# Mutating an antibody Fv against a family 25 carbohydrate-binding module

The target is a carbohydrate binding module family 25 domain-containing protein from Halobacteroidaceae.

Target sequence: MDDAKIEVKPTPITAGEKVTISYNGILAESGAEKVYLHAGIGFNDEWRDVTSIQMKKEDAEKWQAQLKVNTTDRFNFCFKDSAENWDNNQGSNWSFEVHDGQQYN

Starting Fv, with heavy chain (HC) and light chain (LC) each numbered sequentially: VH: QVQLVQSGAEVKKPGSSVKVSCKASGYTLSSYGISWVRQAPGQGLEWMGRILLYISMTNYAQKFQGRVTITADKSTSTAYMELSSLRSEDTAVYYCARIFTVTPKSQSLDYWGQGTTVTVSS VL: QSVLTQPPSASGTPGQRVTISCSGSSSLIGRSSVNWYQQLPGTAPKLLIYDNNKRARGVPDRFSGSKSGTSASLAISGLQSEDEADYYCAAFDFDLTVWVFGGGIKLTVL

Structure prediction before any mutation:
Amino acid sequence: MDDAKIEVKPTPITAGEKVTISYNGILAESGAEKVYLHAGIGFNDEWRDVTSIQMKKEDAEKWQAQLKVNTTDRFNFCFKDSAENWDNNQGSNWSFEVHDGQQYN
Amino acid sequence: QVQLVQSGAEVKKPGSSVKVSCKASGYTLSSYGISWVRQAPGQGLEWMGRILLYISMTNYAQKFQGRVTITADKSTSTAYMELSSLRSEDTAVYYCARIFTVTPKSQSLDYWGQGTTVTVSS
Amino acid sequence: QSVLTQPPSASGTPGQRVTISCSGSSSLIGRSSVNWYQQLPGTAPKLLIYDNNKRARGVPDRFSGSKSGTSASLAISGLQSEDEADYYCAAFDFDLTVWVFGGGIKLTVL
């Protein structure tokens, strides 16, 4: 459901390290003037600390945001534009595990 | 039980800075953001800014941009708000409050600190 | 600039129902959840209603909230003397990334 519309790099997401989220779904295809990464943490049906992060337009159909996720709670997101249109992956959103960044040396 | 306990009252001179602390207990500080709200004597509530810890994001009200700095120390479960270049109109009670969200369109402030009175006088 | 407008005061007698209003723009109230906060004299504000009509933990069911169009309402049934307080509506403006508070309404119980 979410495999053609977004890209998350790198995966898995490591807490405290940069991750890039790219979007080329229906809002981009429809020519939205602004696209926001709408994100929160926790259970996919009960998000905490919800915020909108304005994405940068990289080309005609591709939007990107870069951020660091600093918790090992699940990271959840969907997208919206400035006209209150939403792309929430047909109700499922996108949800990723965040690893603690520990490595055995 | 969730509690936010703030530092004590302060008297400051114009041009100085104040740093108010907000110690969280009964939950993990990094799992919830913190907003700061002030209330001048006889006045309403005025939002100053917030910190979201899971992405290290801060946002400030335009009025305070450049004078306010909001930080947090995960190891001590404490959030801080520092206001610089104080003026007499900054005399107010300063509150910290925990950000609570349920849906993509819902944000609320579900637990509040007791408030810190800051008096700016010459 | 986003604004939430409340009447400055209201009054009622014990046992009666009072309704407190809050109005704003379609870009704020129409797009965002409305909260209500109660502030008893000399105390910190307390979350009363969130997400337009949901009661916060420990809030009696005689408090109820609603939203329609560009207006939100807080209703208090069975008014009690301890309900004498300031009441603030609030909403988060997602376009400006700012919390907006109404000016507050002082409820007097006579």

All structures and outcomes here come from computation, not from experiment.

## Variant 1

Mutating R to Y at HC position 50 and Y to S at HC position 54 shifts predicted binding unfavorably from the starting design. In CDR-H2, R50 hydrogen-bonds to target T51, while Y54 lies against target I41, D49, T71 and F75 and bonds to the backbone of D49 and N70. The variant has no reliable pose, but serine plausibly leaves that partly hydrophobic patch uncovered. Neither mutation is kept.

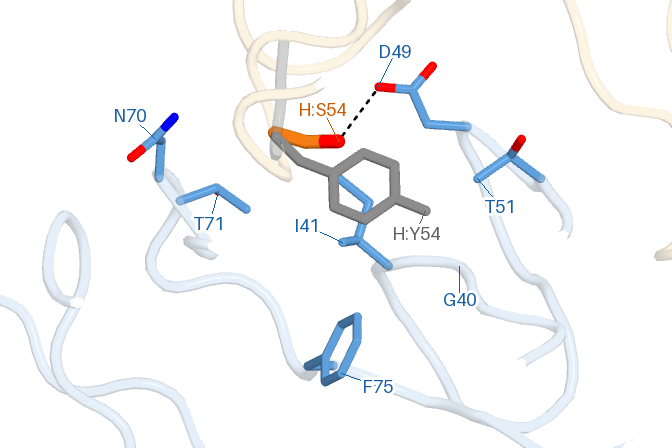
Y to S at HC position 54, with the old side chain gray, the new one orange, and target residues including I41, D49 and F75 blue. Only one of the repeated predictions is pictured each time, with dashes for its possible hydrogen bonds; the text counts only contacts that most of the models share.

## Variant 2

The thing to know about K to M at HC position 105 with F to Y at LC position 94 is that it weakens the predicted interaction. K105 in CDR-H3 rests on target W86, and F94 in CDR-L3 on target H38. Both replacements look capable of similar packing, and without a trustworthy model the loss goes unexplained. The pair is dropped.

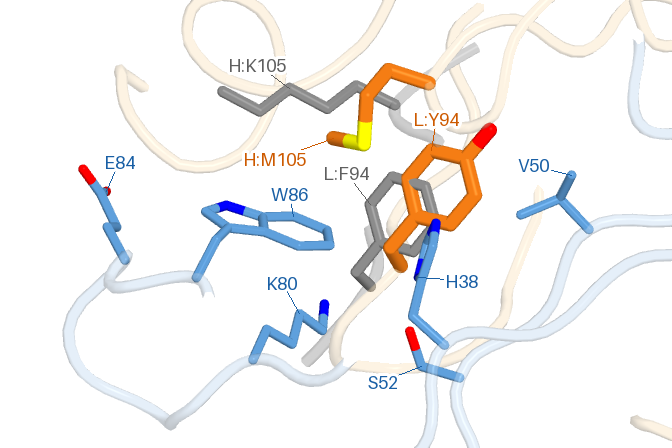
F to Y at LC position 94 and K to M at HC position 105, with target H38 and W86.

## Variant 3

Prediction places F to G at LC position 94 below the best design so far, still the starting Fv. No convincing complex emerges. Glycine removes the ring that meets target H38 and may also loosen the loop.

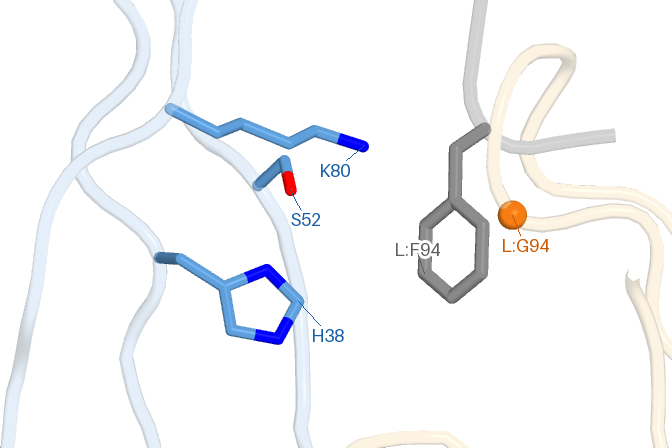
F to G at LC position 94, with target H38, S52 and K80.

## Variant 4

With T to M at HC position 101, the modelled interaction weakens, so threonine stays. This CDR-H3 residue touches target V50 and hydrogen-bonds to the backbone of D49 and V50. Methionine cannot be placed with confidence and is probably too long for a site so near the target's main chain.

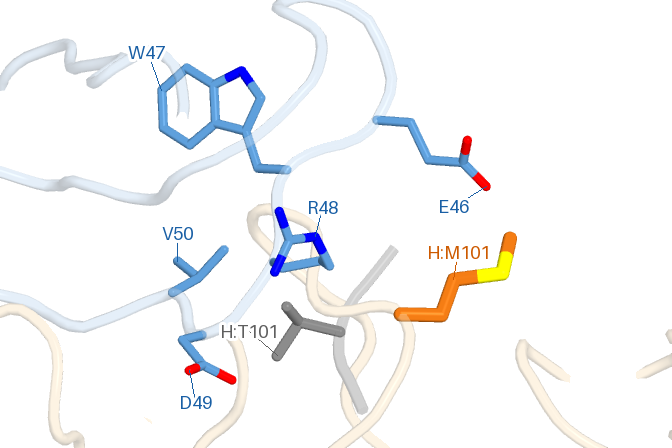
T to M at HC position 101, with target W47, R48, D49 and V50.

## Variant 5

Introducing G to Y at HC position 33 and P to Q at HC position 104 moves predicted binding unfavorably, and both are discarded. The original residues hydrogen-bond through their backbones, G33 in CDR-H1 to target D49 and P104 in CDR-H3 to target H38. The new pose is uncertain. Tyrosine could crowd the interface, or glutamine could alter the loop's shape.

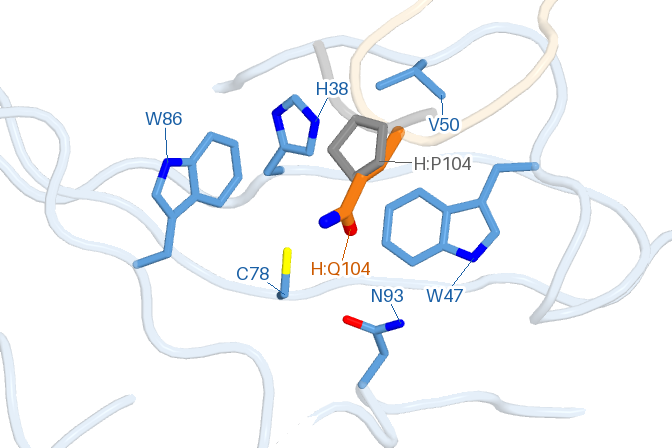
P to Q at HC position 104, with target H38, W47 and W86.

## Variant 6

Pairing S to Y at HC position 31 with R to D at HC position 50 is predicted to weaken the interaction. The HC S31 backbone bonds to target R48, and HC R50 to target T51. Aspartate shortens the reach and reverses the charge, perhaps unwelcome near target D49, but there is no dependable pose to check. Neither mutation goes forward.

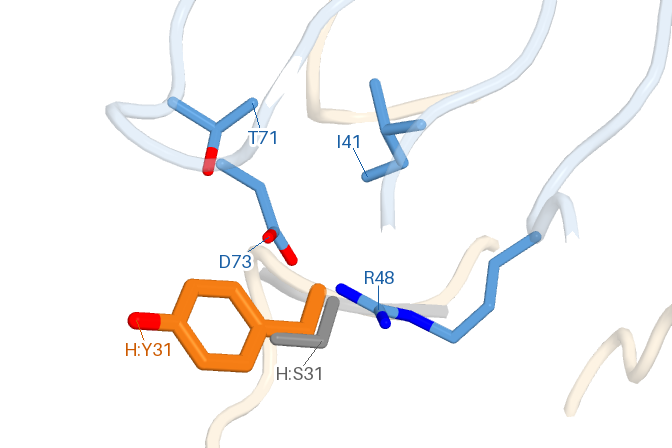
S to Y at HC position 31, with target R48, T71 and D73.

## Variant 7

The calculation puts L to H at HC position 53 with I to D at HC position 55 below the best design so far, which stands. HC L53 only grazes target N70, whereas HC I55 sits against target L67. Aspartate is likely a poor partner for leucine, though the new contacts are unresolved and histidine may share the blame.

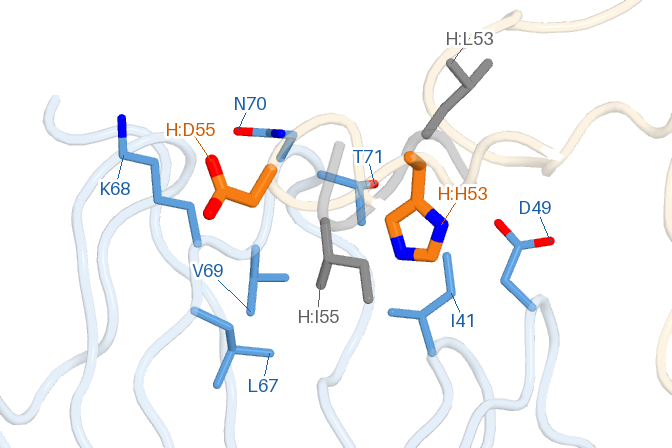
L to H at HC position 53 and I to D at HC position 55, with target L67 and N70.

## Variant 8

In the variant with Y to E at HC position 32, the predicted interaction is weaker, so it is set aside. The tyrosine lies against target R48. Glutamate might seem a natural partner for arginine, yet it gives no settled pose, suggesting that a ring serves better here than a negative charge.

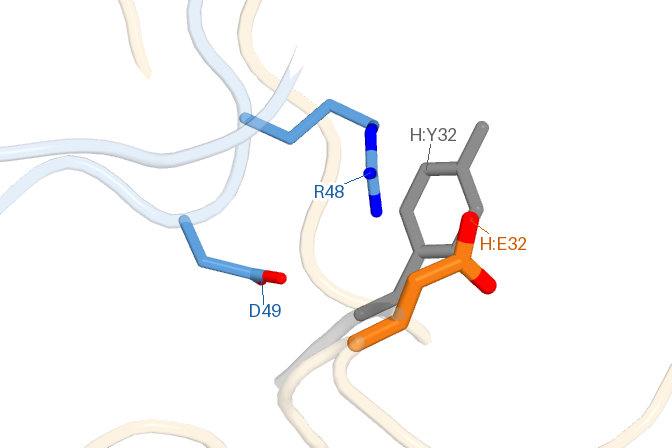
Y to E at HC position 32, with target R48 and D49.

## Variant 9

G to A at HC position 33, placed in the best design so far, lowers predicted binding and is not retained. The glycine backbone bonds to target D49, and adding just a methyl group leaves the complex poorly defined. Presumably space is tight, or the loop needs a conformation that glycine adopts most easily.

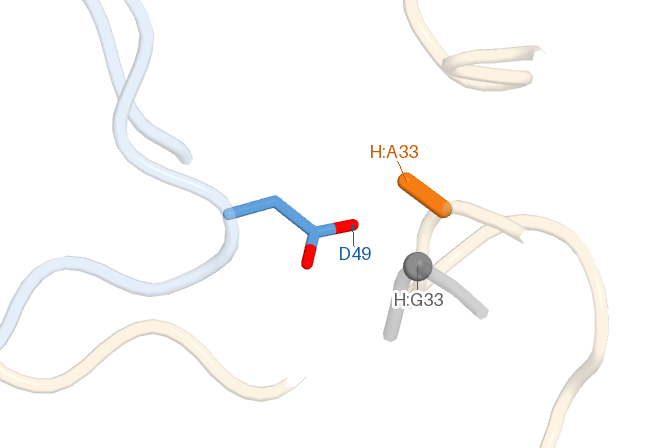
G to A at HC position 33, with target D49.

## Variant 10

Combining G to Y at HC position 33 with V to Y at HC position 102 weakens the computed interaction, and both are dropped. HC G33 bonds to target D49, while HC V102 merely brushes target D45 and E46. No reliable pose results. Since even alanine is disfavored at HC position 33, tyrosine there could suffice to explain the loss.

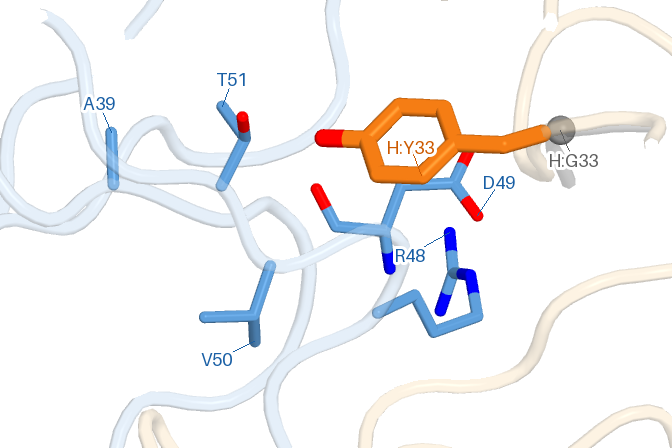
G to Y at HC position 33, laid onto the earlier design's pose, with target R48, D49 and T51.

## Variant 11

Prediction puts Y to F at HC position 54 with P to H at HC position 104 about level with the best design so far. Phenylalanine preserves the packing against target I41, D49, T71 and F75. It loses the bond to the target D49 backbone but adds backbone hydrogen bonding to target N70.

Histidine keeps the backbone bond to target H38 and now nestles against target H38, W47 and W86. Either the tyrosine hydroxyl is dispensable or the new contacts offset its loss. The starting design remains the reference.

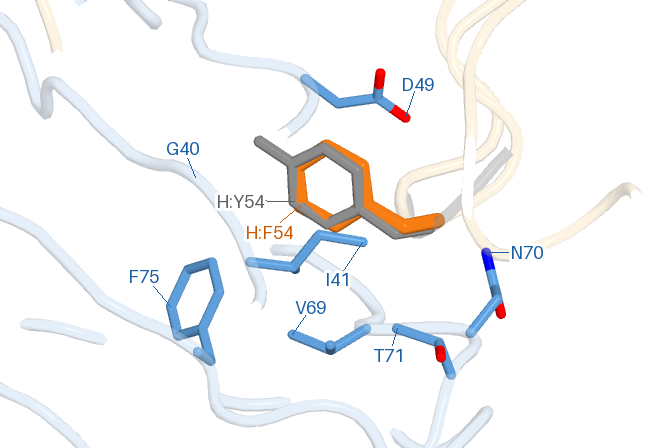
Y to F at HC position 54, with target I41, D49, N70, T71 and F75.

## Variant 12

With Y to Q at HC position 32 and Y to K at HC position 54, the modelled interaction is weakened. Flexible polar chains replace the rings that meet target R48 and the patch around target I41 and F75. The pose is indeterminate, but lost aromatic packing is a reasonable guess. Both tyrosines stay.

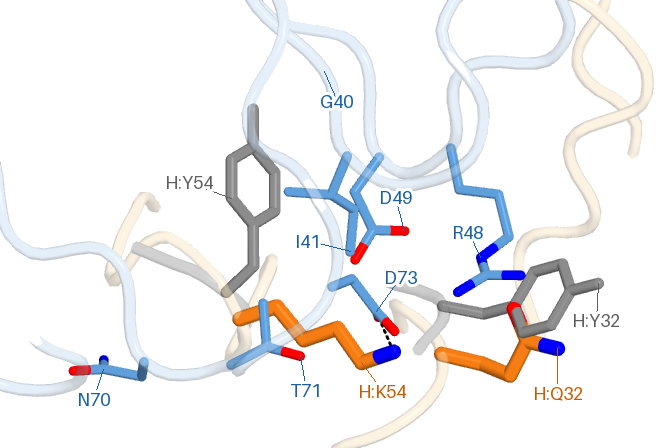
Y to Q at HC position 32 and Y to K at HC position 54, with target I41, R48 and D49.

## Variant 13

Adding Y to H at HC position 54 and R to Y at LC position 31 shifts expected binding unfavorably, so neither is adopted. R31 in CDR-L1 bonds to the target S82 backbone and leans on target E84. Histidine may be too small and polar to replace HC Y54 against target I41 and F75, but with paired mutations and no credible pose, the cause stays open.

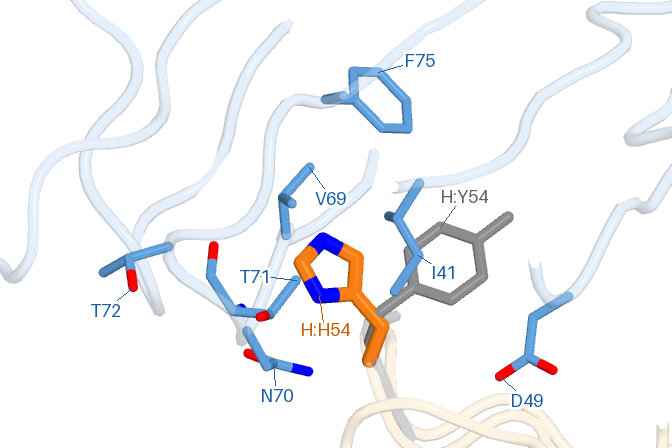
Y to H at HC position 54, laid onto the earlier design's pose, with target I41, D49 and F75.

## Variant 14

The thing to know about R to Q at LC position 31 is that it strengthens the predicted interaction. Glutamine gives up the bond to the target S82 backbone, stays against target E84 and gains a hydrogen bond to target W86. The shorter, neutral amide apparently fits this spot better. Elsewhere, the HC Y54 backbone gains bonding to target N70. This becomes the best design so far.

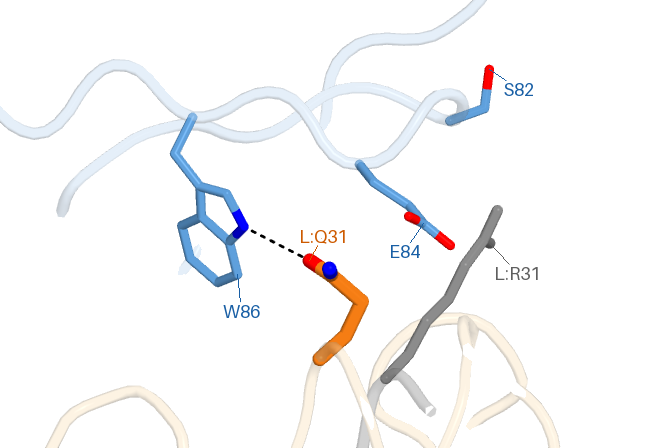
R to Q at LC position 31, with target S82, E84 and W86.

## Variant 15

The calculation places S to R at HC position 31 with T to S at HC position 101 far above the best design so far. HC R31 retains the backbone bond to target R48 and forms a salt bridge with target D73, although it brings its positive charge near that of R48.

HC T101, which in the preceding best model lies against target W47, R48 and V50, gives way to a serine resting on R48 and V50. Neighboring HC V102 gains a main-chain hydrogen bond with the target W47 backbone, perhaps because the loop can settle closer. The credit cannot be divided, and both mutations carry forward.

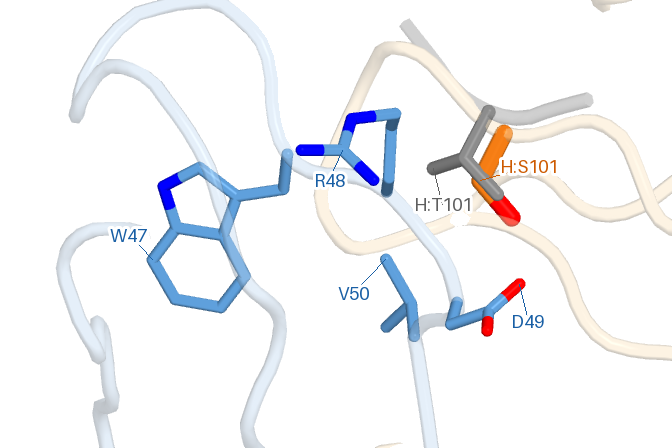
T to S at HC position 101, with target W47, R48, D49 and V50.

## Variant 16

With Y to H at HC position 32 and Q back to R at LC position 31, the predicted interaction weakens, and the pair is rejected. Histidine only skims target R48 and D49, where tyrosine packs against R48. Arginine makes a salt bridge with target E84 but forfeits the bond to target W86, and variant 14 suggests this reversal is costly.

HC Y54 also loses its bond to the target D49 backbone, while HC S101 trades its packing for bonds to the backbone of target W47 and D49.

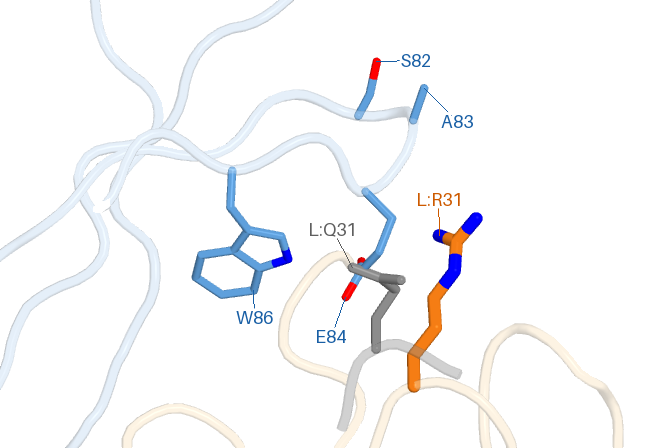
Q to R at LC position 31, with target S82, E84 and W86.

## Variant 17

Putting R to N at HC position 50 and I to Y at HC position 55 into the best design so far makes predicted binding far worse. Asparagine may fall short of target T51, which arginine reaches. HC I55 now makes only glancing contacts around target I53 and L67, but that need not mean there is room for tyrosine. With no secure pose these remain guesses, and neither mutation is kept.

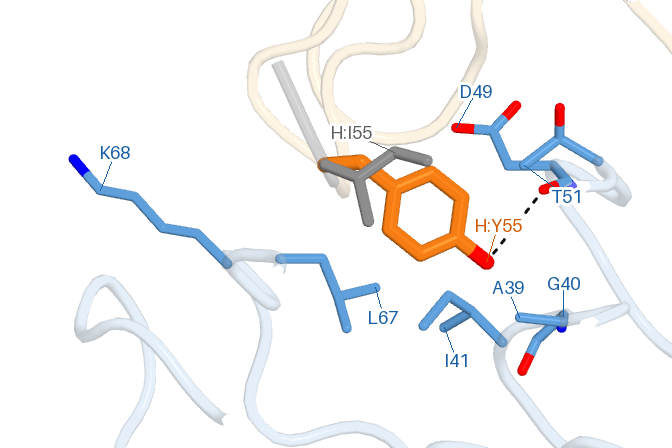
I to Y at HC position 55, with target I41, T51, L67 and K68.

## Variant 18

Y to H at HC position 32, together with T to N at LC position 97, strengthens the predicted interaction. In CDR-L3, threonine hardly reaches target S52, whereas asparagine hydrogen-bonds to target T51 and the S52 backbone. Histidine this time maintains the packing against target R48.

HC I55 and M57 gain packing against target I53 and T51 respectively, and the LC F94 backbone bonds to target S52. The contacts point to the longer amide as the likelier contributor, though it is never tested alone. Both mutations are kept.

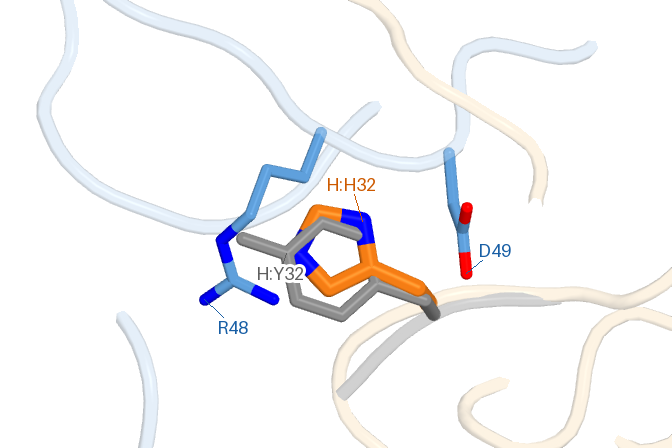
Y to H at HC position 32, with target R48 and D49.

## What this target wants from a binder

Variant 18 is the overall best, with a confidently modelled interface and predicted binding far better than at the start. It carries HC R31, H32 and S101, and LC Q31 and N97.

Final sequence: VH: QVQLVQSGAEVKKPGSSVKVSCKASGYTLSRHGISWVRQAPGQGLEWMGRILLYISMTNYAQKFQGRVTITADKSTSTAYMELSSLRSEDTAVYYCARIFSVTPKSQSLDYWGQGTTVTVSS VL: QSVLTQPPSASGTPGQRVTISCSGSSSLIGQSSVNWYQQLPGTAPKLLIYDNNKRARGVPDRFSGSKSGTSASLAISGLQSEDEADYYCAAFDFDLNVWVFGGGIKLTVL

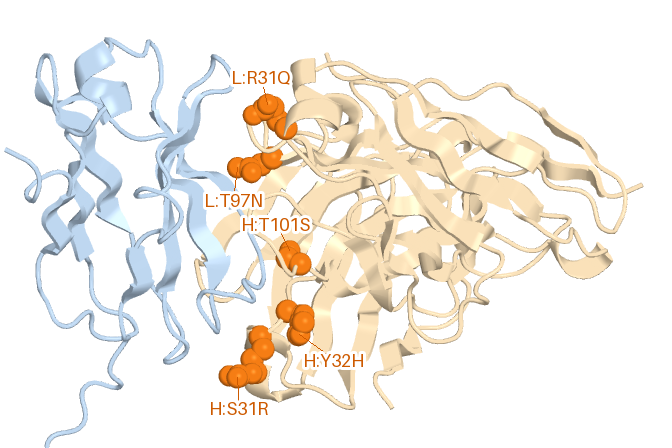
The final complex, with the target pale blue, the binder pale orange, and side chains that differ from the start as orange spheres.

The predictions favor a binder that closely follows the target from W47 to S52, with much of the hydrogen bonding involving backbone. That approach seems to need small residues, glycine at HC position 33 and serine or threonine at HC position 101. Alongside them, the favored designs keep a ring at HC position 32 against target R48, arginine at HC position 50 for target T51, and phenylalanine at LC position 94 against target H38. The patch around target I41 and F75 suits tyrosine or phenylalanine at HC position 54, with hydrophobic HC I55 beside target L67.

Around this core, the models favor polar side chains of suitable reach: HC R31 toward target D73, LC Q31 toward target W86, and LC N97 toward target T51 and S52. Only the glutamine's benefit is shown in isolation.

The clearest things to avoid are added bulk at HC positions 33 and 101, glutamate at HC position 32 and glycine at LC position 94. Replacing HC R50 or I55, or putting serine, lysine or histidine at HC position 54, is also disfavored in the predictions, though that evidence comes entirely from paired mutations.